# Recognizing an acidic, aromatic patch with a nanobody

A protein surface that sets negative charges around an aromatic ring makes two demands on a binder. The charges call for positive or hydrogen-bonding partners, while the ring calls for nonpolar contact. Here a positively charged target residue also lies close by, so a basic group that suits the acids can meet repulsion from its neighbor. The target is a DUF4158 domain-containing protein from Enterobacterales, and the binder is a nanobody, a single antibody domain that makes contact mainly through three loops, CDR1 to CDR3.

No experiment informed this account: the structures and the effects on binding are all computational predictions.

Target sequence: MPVNFLSEDQKASYGNYHGELTKETLARYFHLDDFDRMNISEKRGDHNRLGYAVLLCTVRYLGRFPDLATSIPIVVIDFLAEQLHIENGSELVNLYNSGKQRRQHIVEITKIYGYTEFTDSRVVCSSIGI

Starting nanobody sequence: QVQLVESGGGLVQAGGTLKLSCAASGSISSLNGMAWYRQAPGKQRELVASINGADTTGYADSVKGRFTISKDNAENTLYLRMNSLKPEDTAVYYCKARRLRFYTSYHYWGQGTQVTVSS

Backbone model:
């Protein structure tokens, strides 16, 4: 991920949620497009669907996947859950984090979207025909 | 700049088979996903099938088991093979491509090809 033009506050919060997320930020980074929603719909159970969406949008926003210590803001969970028509989002994220699908989903997102597993998250979007 | 050109539509009887093609050209090396949509008269455009950068496919429930999405990387062409066609499959079929630049999605559409399934 390019980090050019980040403010010192943004650099200090890189890799973690920090401060309040504006509606503009939510719409820019946490909107699920039709390809995202189709891929998410193939997951079994709402906890897997919401958990997958949290992983995907977190790496888009922070440049890294969340770990179990990463506190996901309730506004993020609610924004994604609304798009997926899921209730009880915080409970489902907790259930997801206690399950066994998280690692597989990180690998899948990396392959589908081209995000890297390196600490320096370079966005290398995979293409049709790589 | 990405151009998508659909072909292969036409009139077919129920139970029949049809294969749609979508030829992609322009700056296509960084496309991260392609899909087929359809729009029947009086209905909203709906996603039918998709393929992403890891060749993972997805299908709408209404077409699962009957339609197959595939691609030919050498010809830069996306396909939709439609088997066991029903009159409800009658629609204009559109090719769509996605380009990802980090968190930003860019979407490109073809002009569509008509599929008509007679009873």
């Amino acid at each position: 991920m390019p980090v050019n033009f980040l403010s010192e506050d943004q650099k200090a919060s890189y890799g973690n949620y920090h401060g309040e997320l504006t509606k503009e930020t939510l719409a820019r980074y946490f909107h699920l497009d039709d390809f995202d929603r189709m891929n998410i719909s193939e997951k079994r159970g709402d906890h897997n669907r919401l958990g997958y969406a949290v992983l995907l949008c977190t790496v888009r926003y922070l440049g890294r996947f969340p770990d179990l210590a990463t506190s996901i803001p309730i506004v993020v969970i609610d924004f994604l859950a609304e798009q997926l028509h899921i209730e009880n989002g915080s409970e489902l994220v907790n259930l997801y984090n206690s399950g066994k699908q998280r690692r597989q989903h990180i690998v899948e997102i990396t392959k589908i979207y081209g995000y890297t597993e390196f600490t320096d998250s370079r966005v290398v979007c995979s293409s049709i025909g790589i | 700049q990405v151009q998508l050109v659909e072909s292969g539509g036409g009139l077919v009887q129920a139970g029949g088979t049809l294969k749609l093609s979508c030829a992609a050209s322009g700056s296509i090396s960084s496309l991260n996903g392609m899909a087929w949509y359809r729009q029947a008269p009086g209905k909203q455009r709906e996603l039918v099938a998709s393929i992403n950068g890891a060749d993972t496919t997805g299908y709408a429930d209404s077409v699962k088991g009957r339609f197959t999405i595939s691609k030919d990387n050498a010809e830069n062409t996306l396909y939709l093979r439609m088997n066991s066609l029903k009159p409800e499959d009658t629609a204009v079929y559109y090719c769509k491509a996605r380009r990802l630049r980090f968190y930003t999605s860019y979407h490109y559409w073809g002009q569509g090809t008509q599929v008509t399934v007679s009873s």

Both chains are numbered sequentially from their first residue. On the target, D33, D34 and D36 supply the negative charge, F35 the ring and R60 the nearby positive charge. I112 and Y113 form another part of the site, and M38, N39 and E42 continue the helix beyond F35.

In the starting model, the nanobody's CDR3 did most of the work. R98 formed salt bridges with D33 and D36 and packed on F35, though it also sat near R60. K96 paired with D34, and L100 packed on Y113 and C125. From CDR2, N52 and A54 packed on I112, while N32 in CDR1 hydrogen-bonded to the backbone of I112. This was the first reference. Each design below was compared with the reference of its moment, and replaced it only where stated.

## G33L

The first design carried the CDR1 mutation G33L. It scored far below the reference, a large predicted loss, and was not kept. G33 had only grazed the target's F35. With leucine there, the model gave no reliable placement of the nanobody, so there were no new contacts to interpret. The likeliest reason is size: leucine brings a bulky side chain to a spot where glycine has none.

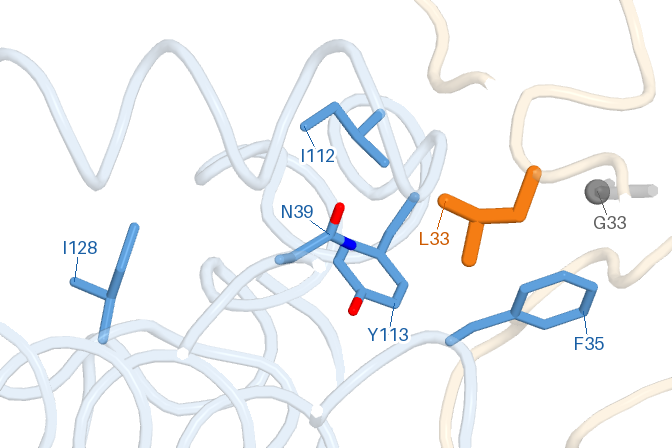
Close-up of G33L, with the old side chain in gray, the new one in orange and the target's F35, N39, I112, Y113 and I128 in blue. Throughout, dashed lines are the polar contacts of just the one model drawn; the description keeps to bonds found in a majority of the models.

## I51Y

The next mutation, I51Y, was in CDR2. It too was predicted to weaken binding greatly, and the reference stayed in place. I51 had made only slight contact with the target's F35, and the tyrosine version could not be docked with confidence. Tyrosine is larger than isoleucine and adds a polar hydroxyl, and either change may have been poorly tolerated here.

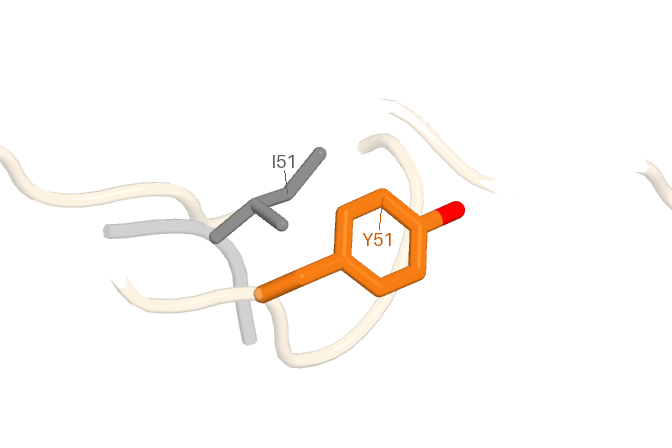
Close-up of I51Y, where no target residue is close enough to be drawn.

## H107Y

H107Y changed a residue near the end of CDR3. It was predicted to strengthen binding and became the new reference. H107 had packed on the target's D33 and F35; Y107 packed on D33 and also hydrogen-bonded to it. The nanobody shifted in the model, and two other contacts disappeared: K96's salt bridge with D34 and S105's hydrogen bond to D33. The gain may reflect how well a tyrosine hydroxyl suits an aspartate, although the contacts alone do not show why it outweighed those losses.

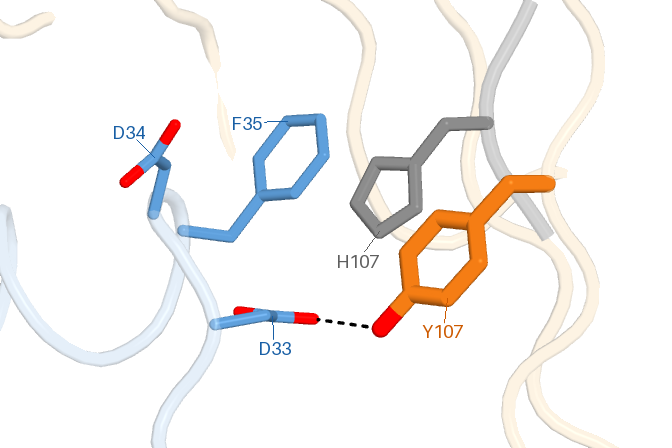
Close-up of H107Y beside the target's D33, D34 and F35.

## N52L

In CDR2, N52L replaced a polar side chain with a nonpolar one. This design scored above the reference and took its place. In the shifted pose, N52 had hydrogen-bonded to the target's N39 and packed on I112. L52 gave up the hydrogen bond but packed on F35, N39 and I112. The pose moved again: K64 gained a salt bridge with E42, L47 reached D34 and T56 reached I112, while S50 lost F35 and A54 lost K111 and I112. A reasonable inference is that leucine suits the nonpolar surfaces of F35 and I112 better than asparagine does.

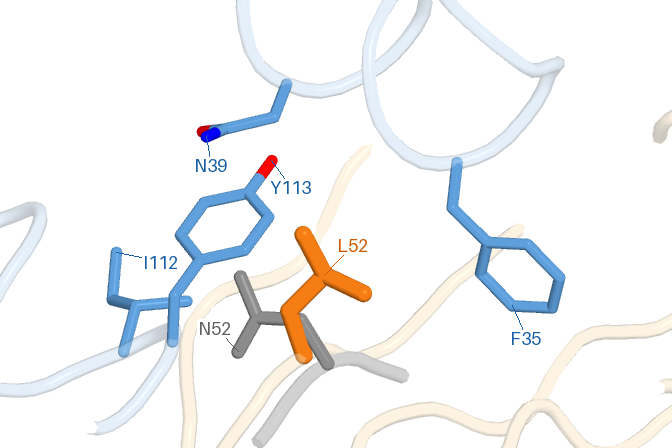
Close-up of N52L beside the target's F35, N39, I112 and Y113.

## F102G

F102G removed an entire aromatic side chain from CDR3. Predicted binding was about the same, and the reference was retained. F102 had packed on the target's C125, whereas G102 only brushed Y115 and I128. The ring's contact with C125 therefore seems to contribute little to the prediction.

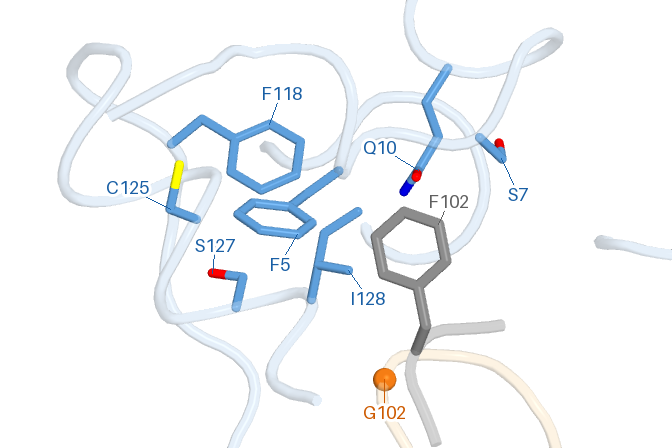
Close-up of F102G among target residues including F118, C125, S127 and I128.

## M34E

M34E placed a negative charge in CDR1. It was predicted to weaken binding, so the mutation was dropped. Both M34 and E34 made only marginal contact with the target's F35, but the pose shifted. Glutamate's charge may be less welcome than methionine's nonpolar chain beside a phenylalanine, though the listed contacts do not settle the matter.

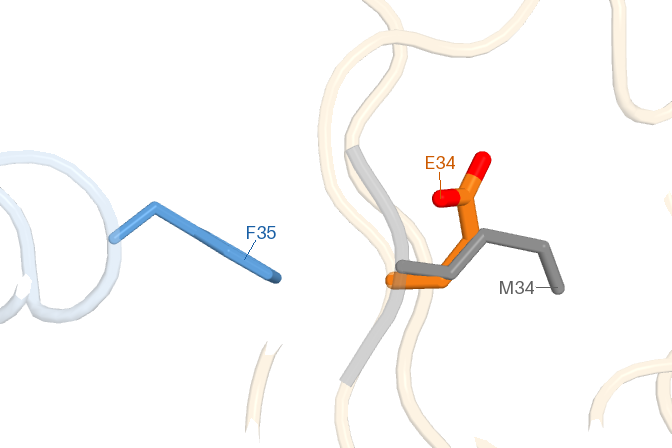
Close-up of M34E beside the target's F35.

## R98F

R98F exchanged a charged CDR3 side chain for an aromatic one. The design fell far below the reference, which remained unchanged. R98 had formed salt bridges with the target's D33 and D36 and packed on D33 and F35, despite the like charge of R60 nearby. With F98, no trustworthy complex emerged. Phenylalanine could still offer nonpolar contact, but it cannot pair with the aspartates, which probably explains the loss.

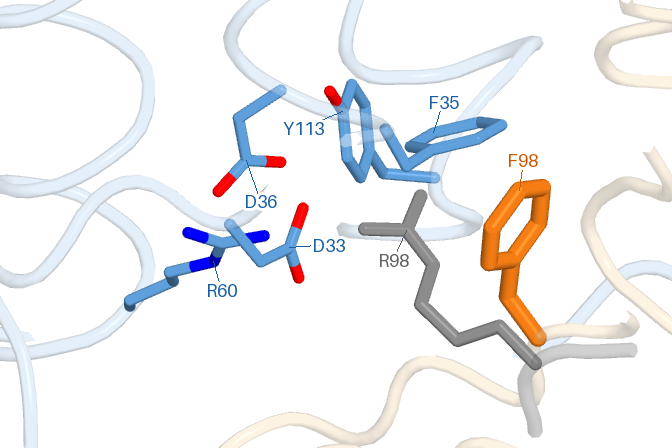
Close-up of R98F beside the target's D33, F35, D36, R60 and Y113.

## F102L

F102L kept a nonpolar side chain at position 102 but made it smaller and non-aromatic. It scored level with the reference, and F102 was retained. Packing moved from the target's C125 to S127. As the nonpolar contact changed partners without a clear effect, an aromatic ring does not appear to be essential here.

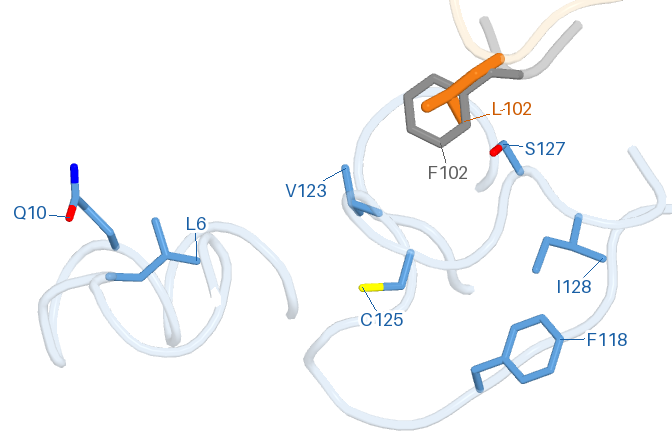
Close-up of F102L among target residues including F118, V123, C125 and S127.

## G53L with R98H

Two mutations were made together, G53L in CDR2 and R98H in CDR3. The pair was predicted to weaken binding severely, and neither was carried forward. G53 had lightly touched the target's I112 and I130, while R98 had held its salt bridges with D33 and D36. The double mutant gave no dependable pose. Loss of arginine's firm positive charge is a plausible cause, but this design cannot divide the blame between the two mutations.

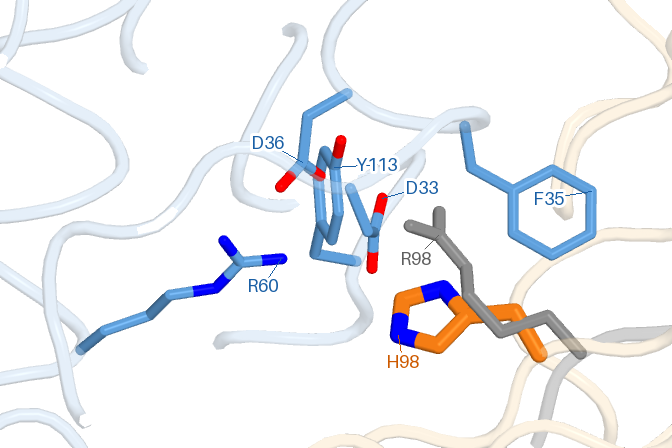
Close-up of R98H from the double mutant, beside the target's D33, F35, D36, R60 and Y113.

## G53N

G53N gave the same CDR2 position a polar side chain. Predicted binding barely changed, and the reference kept its glycine. Where G53 had made only light contact, N53 packed on the target's I112 and its side chain hydrogen-bonded to that residue's backbone. These added contacts brought no clear benefit, and the model does not show what offset them.

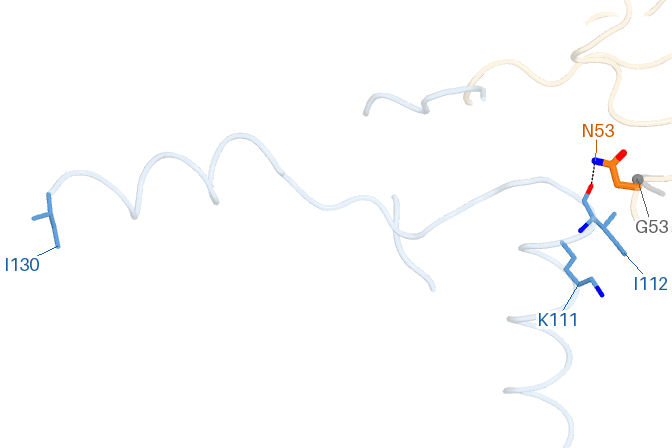
Close-up of G53N beside the target's K111, I112 and I130.

## R98H

R98H was then made alone. It scored far below the reference and was rejected. Once more, the salt bridges from R98 to the target's D33 and D36 were replaced by a model with no reliable placement. Histidine is smaller than arginine and often uncharged, so it is probably a weaker partner for two acids. This mutation is enough by itself to produce a large predicted loss; what G53L added to the earlier pair remains unknown.

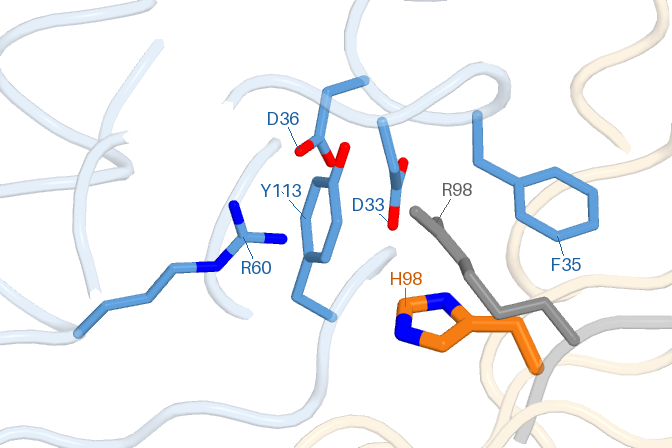
Close-up of R98H made alone, beside the target's D33, F35, D36, R60 and Y113.

## G58T

G58T added a small branched side chain in CDR2. It was predicted to weaken binding, and G58 stayed. The contacts suggest the opposite: G58 had only skimmed the target's M38 and E42, whereas T58 packed on both. Elsewhere, S50 regained F35 and D55 formed a salt bridge with K111. The contacts do not explain the loss.

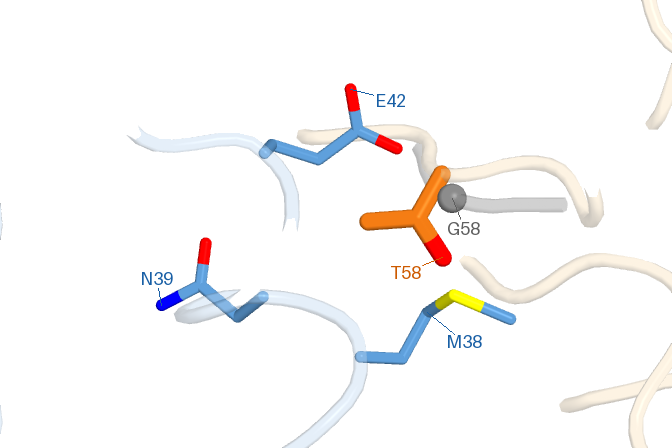
Close-up of G58T beside the target's M38, N39 and E42.

## Y59F with L100Q

This design combined Y59F in CDR2 with L100Q in CDR3. Together they were predicted to strengthen binding, and both entered the reference. Y59 had lightly touched the target's M38 and E42; at F59, the residue's backbone hydrogen-bonded to E42. L100 had packed on Y113, while Q100 packed on both Y113 and R60 and hydrogen-bonded to R60. R98 also gained packing and a hydrogen bond with Y113, and N32 exchanged its hydrogen bond to the I112 backbone for packing on Y113. Glutamine's polar amide plausibly suits R60 better than leucine does, but the separate effects of the two mutations were not resolved here.

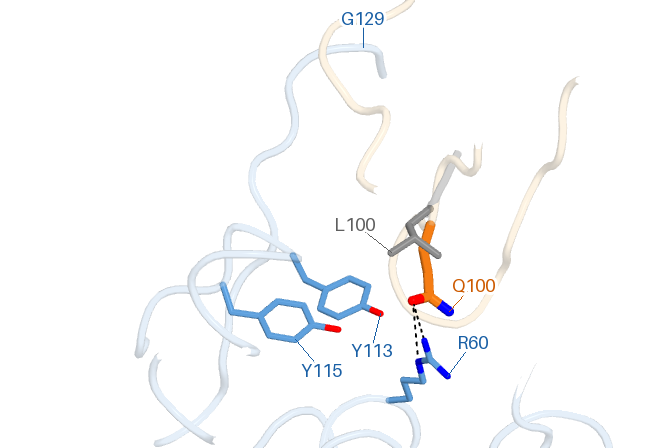
Close-up of L100Q beside the target's R60, Y113, Y115 and G129.

## Q100L

Q100L restored leucine at position 100 while leaving F59 in place. It scored below the reference, so Q100 was kept. L100 still packed on the target's Y113 but lost both contacts with R60. R98 lost its contacts with Y113, and N32 returned to the I112 backbone. With F59 constant, the comparison favors glutamine over leucine, probably because glutamine can hydrogen-bond to R60. It does not show what Y59F contributes.

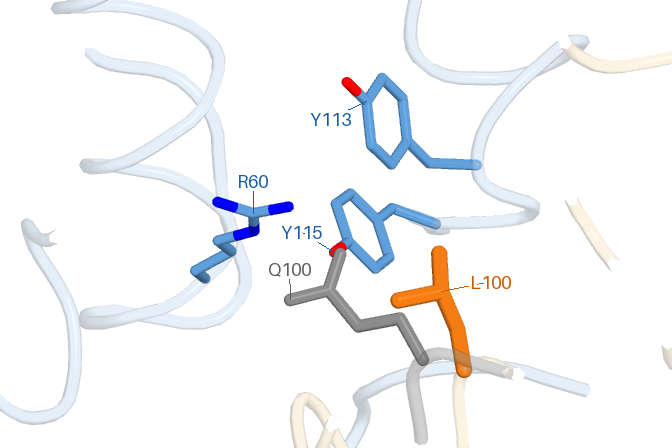
Close-up of Q100L beside the target's R60, Y113 and Y115.

## S30Y

S30Y put a large aromatic side chain in CDR1. Predicted binding was essentially unchanged, and the reference stood. S30 had sat at the fringe of the target's I128 and G129, and Y30 made only slight contact with F5. Y103 gained packing on Q10. The new ring found no substantial contact of its own, which fits the flat result.

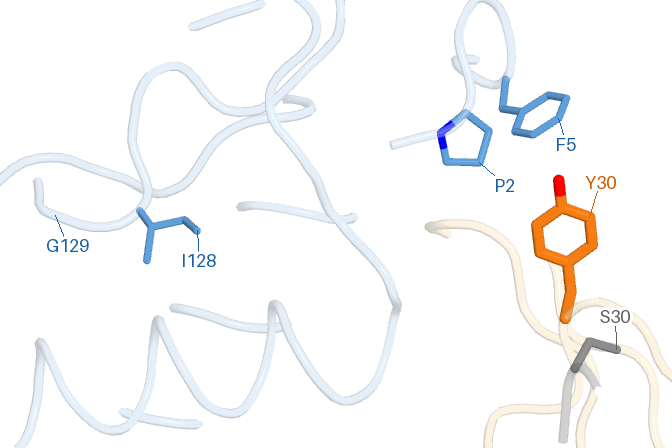
Close-up of S30Y beside the target's P2, F5, I128 and G129.

## The best design

The best design overall carried H107Y, N52L, Y59F and L100Q. It was predicted to bind far better than the starting nanobody, with a confidently modeled interface.

Final nanobody sequence: QVQLVESGGGLVQAGGTLKLSCAASGSISSLNGMAWYRQAPGKQRELVASILGADTTGFADSVKGRFTISKDNAENTLYLRMNSLKPEDTAVYYCKARRQRFYTSYYYWGQGTQVTVSS

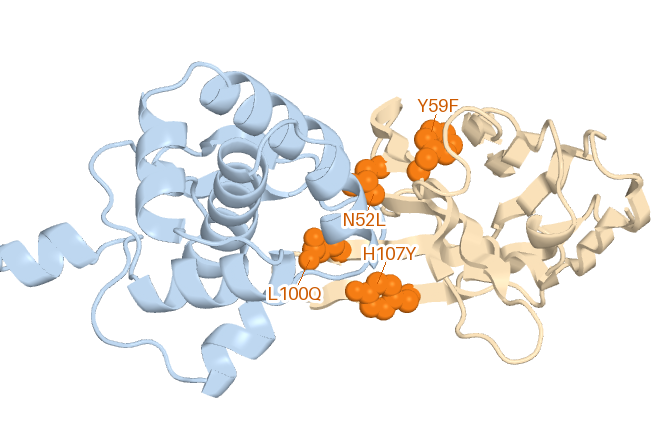
The whole final complex, with the target in pale blue, the nanobody in pale orange and the side chains that differ from the start as orange spheres.

## What this target wants from a binder

The predictions favor a positively charged anchor at binder position 98, facing the target's D33 and D36. Arginine fills that role even with R60 nearby, and both phenylalanine and histidine brought large predicted losses. Around this anchor, tyrosine at 107 suits D33, leucine at 52 suits F35 and I112, and glutamine at 100 is preferred to leucine beside R60 and Y113. Phenylalanine at 59 belongs to the best design, but its own effect was never isolated.

Other positions call for restraint. The predictions disfavor leucine at 33, tyrosine at 51, glutamate at 34 and threonine at 58, although the last loss is unexplained. Positions 30, 53 and 102 look more permissive: tyrosine at 30, asparagine at 53, and glycine or leucine at 102 made little difference. Leucine at 53 is unresolved, having been tested only alongside a harmful change at 98.

The broader lesson is to match the character of each part of the site: positive charge for the acids, nonpolar surface for F35 and I112, and a polar group for R60. Counting contacts is not enough, since G58T gained several and was still predicted to bind less well.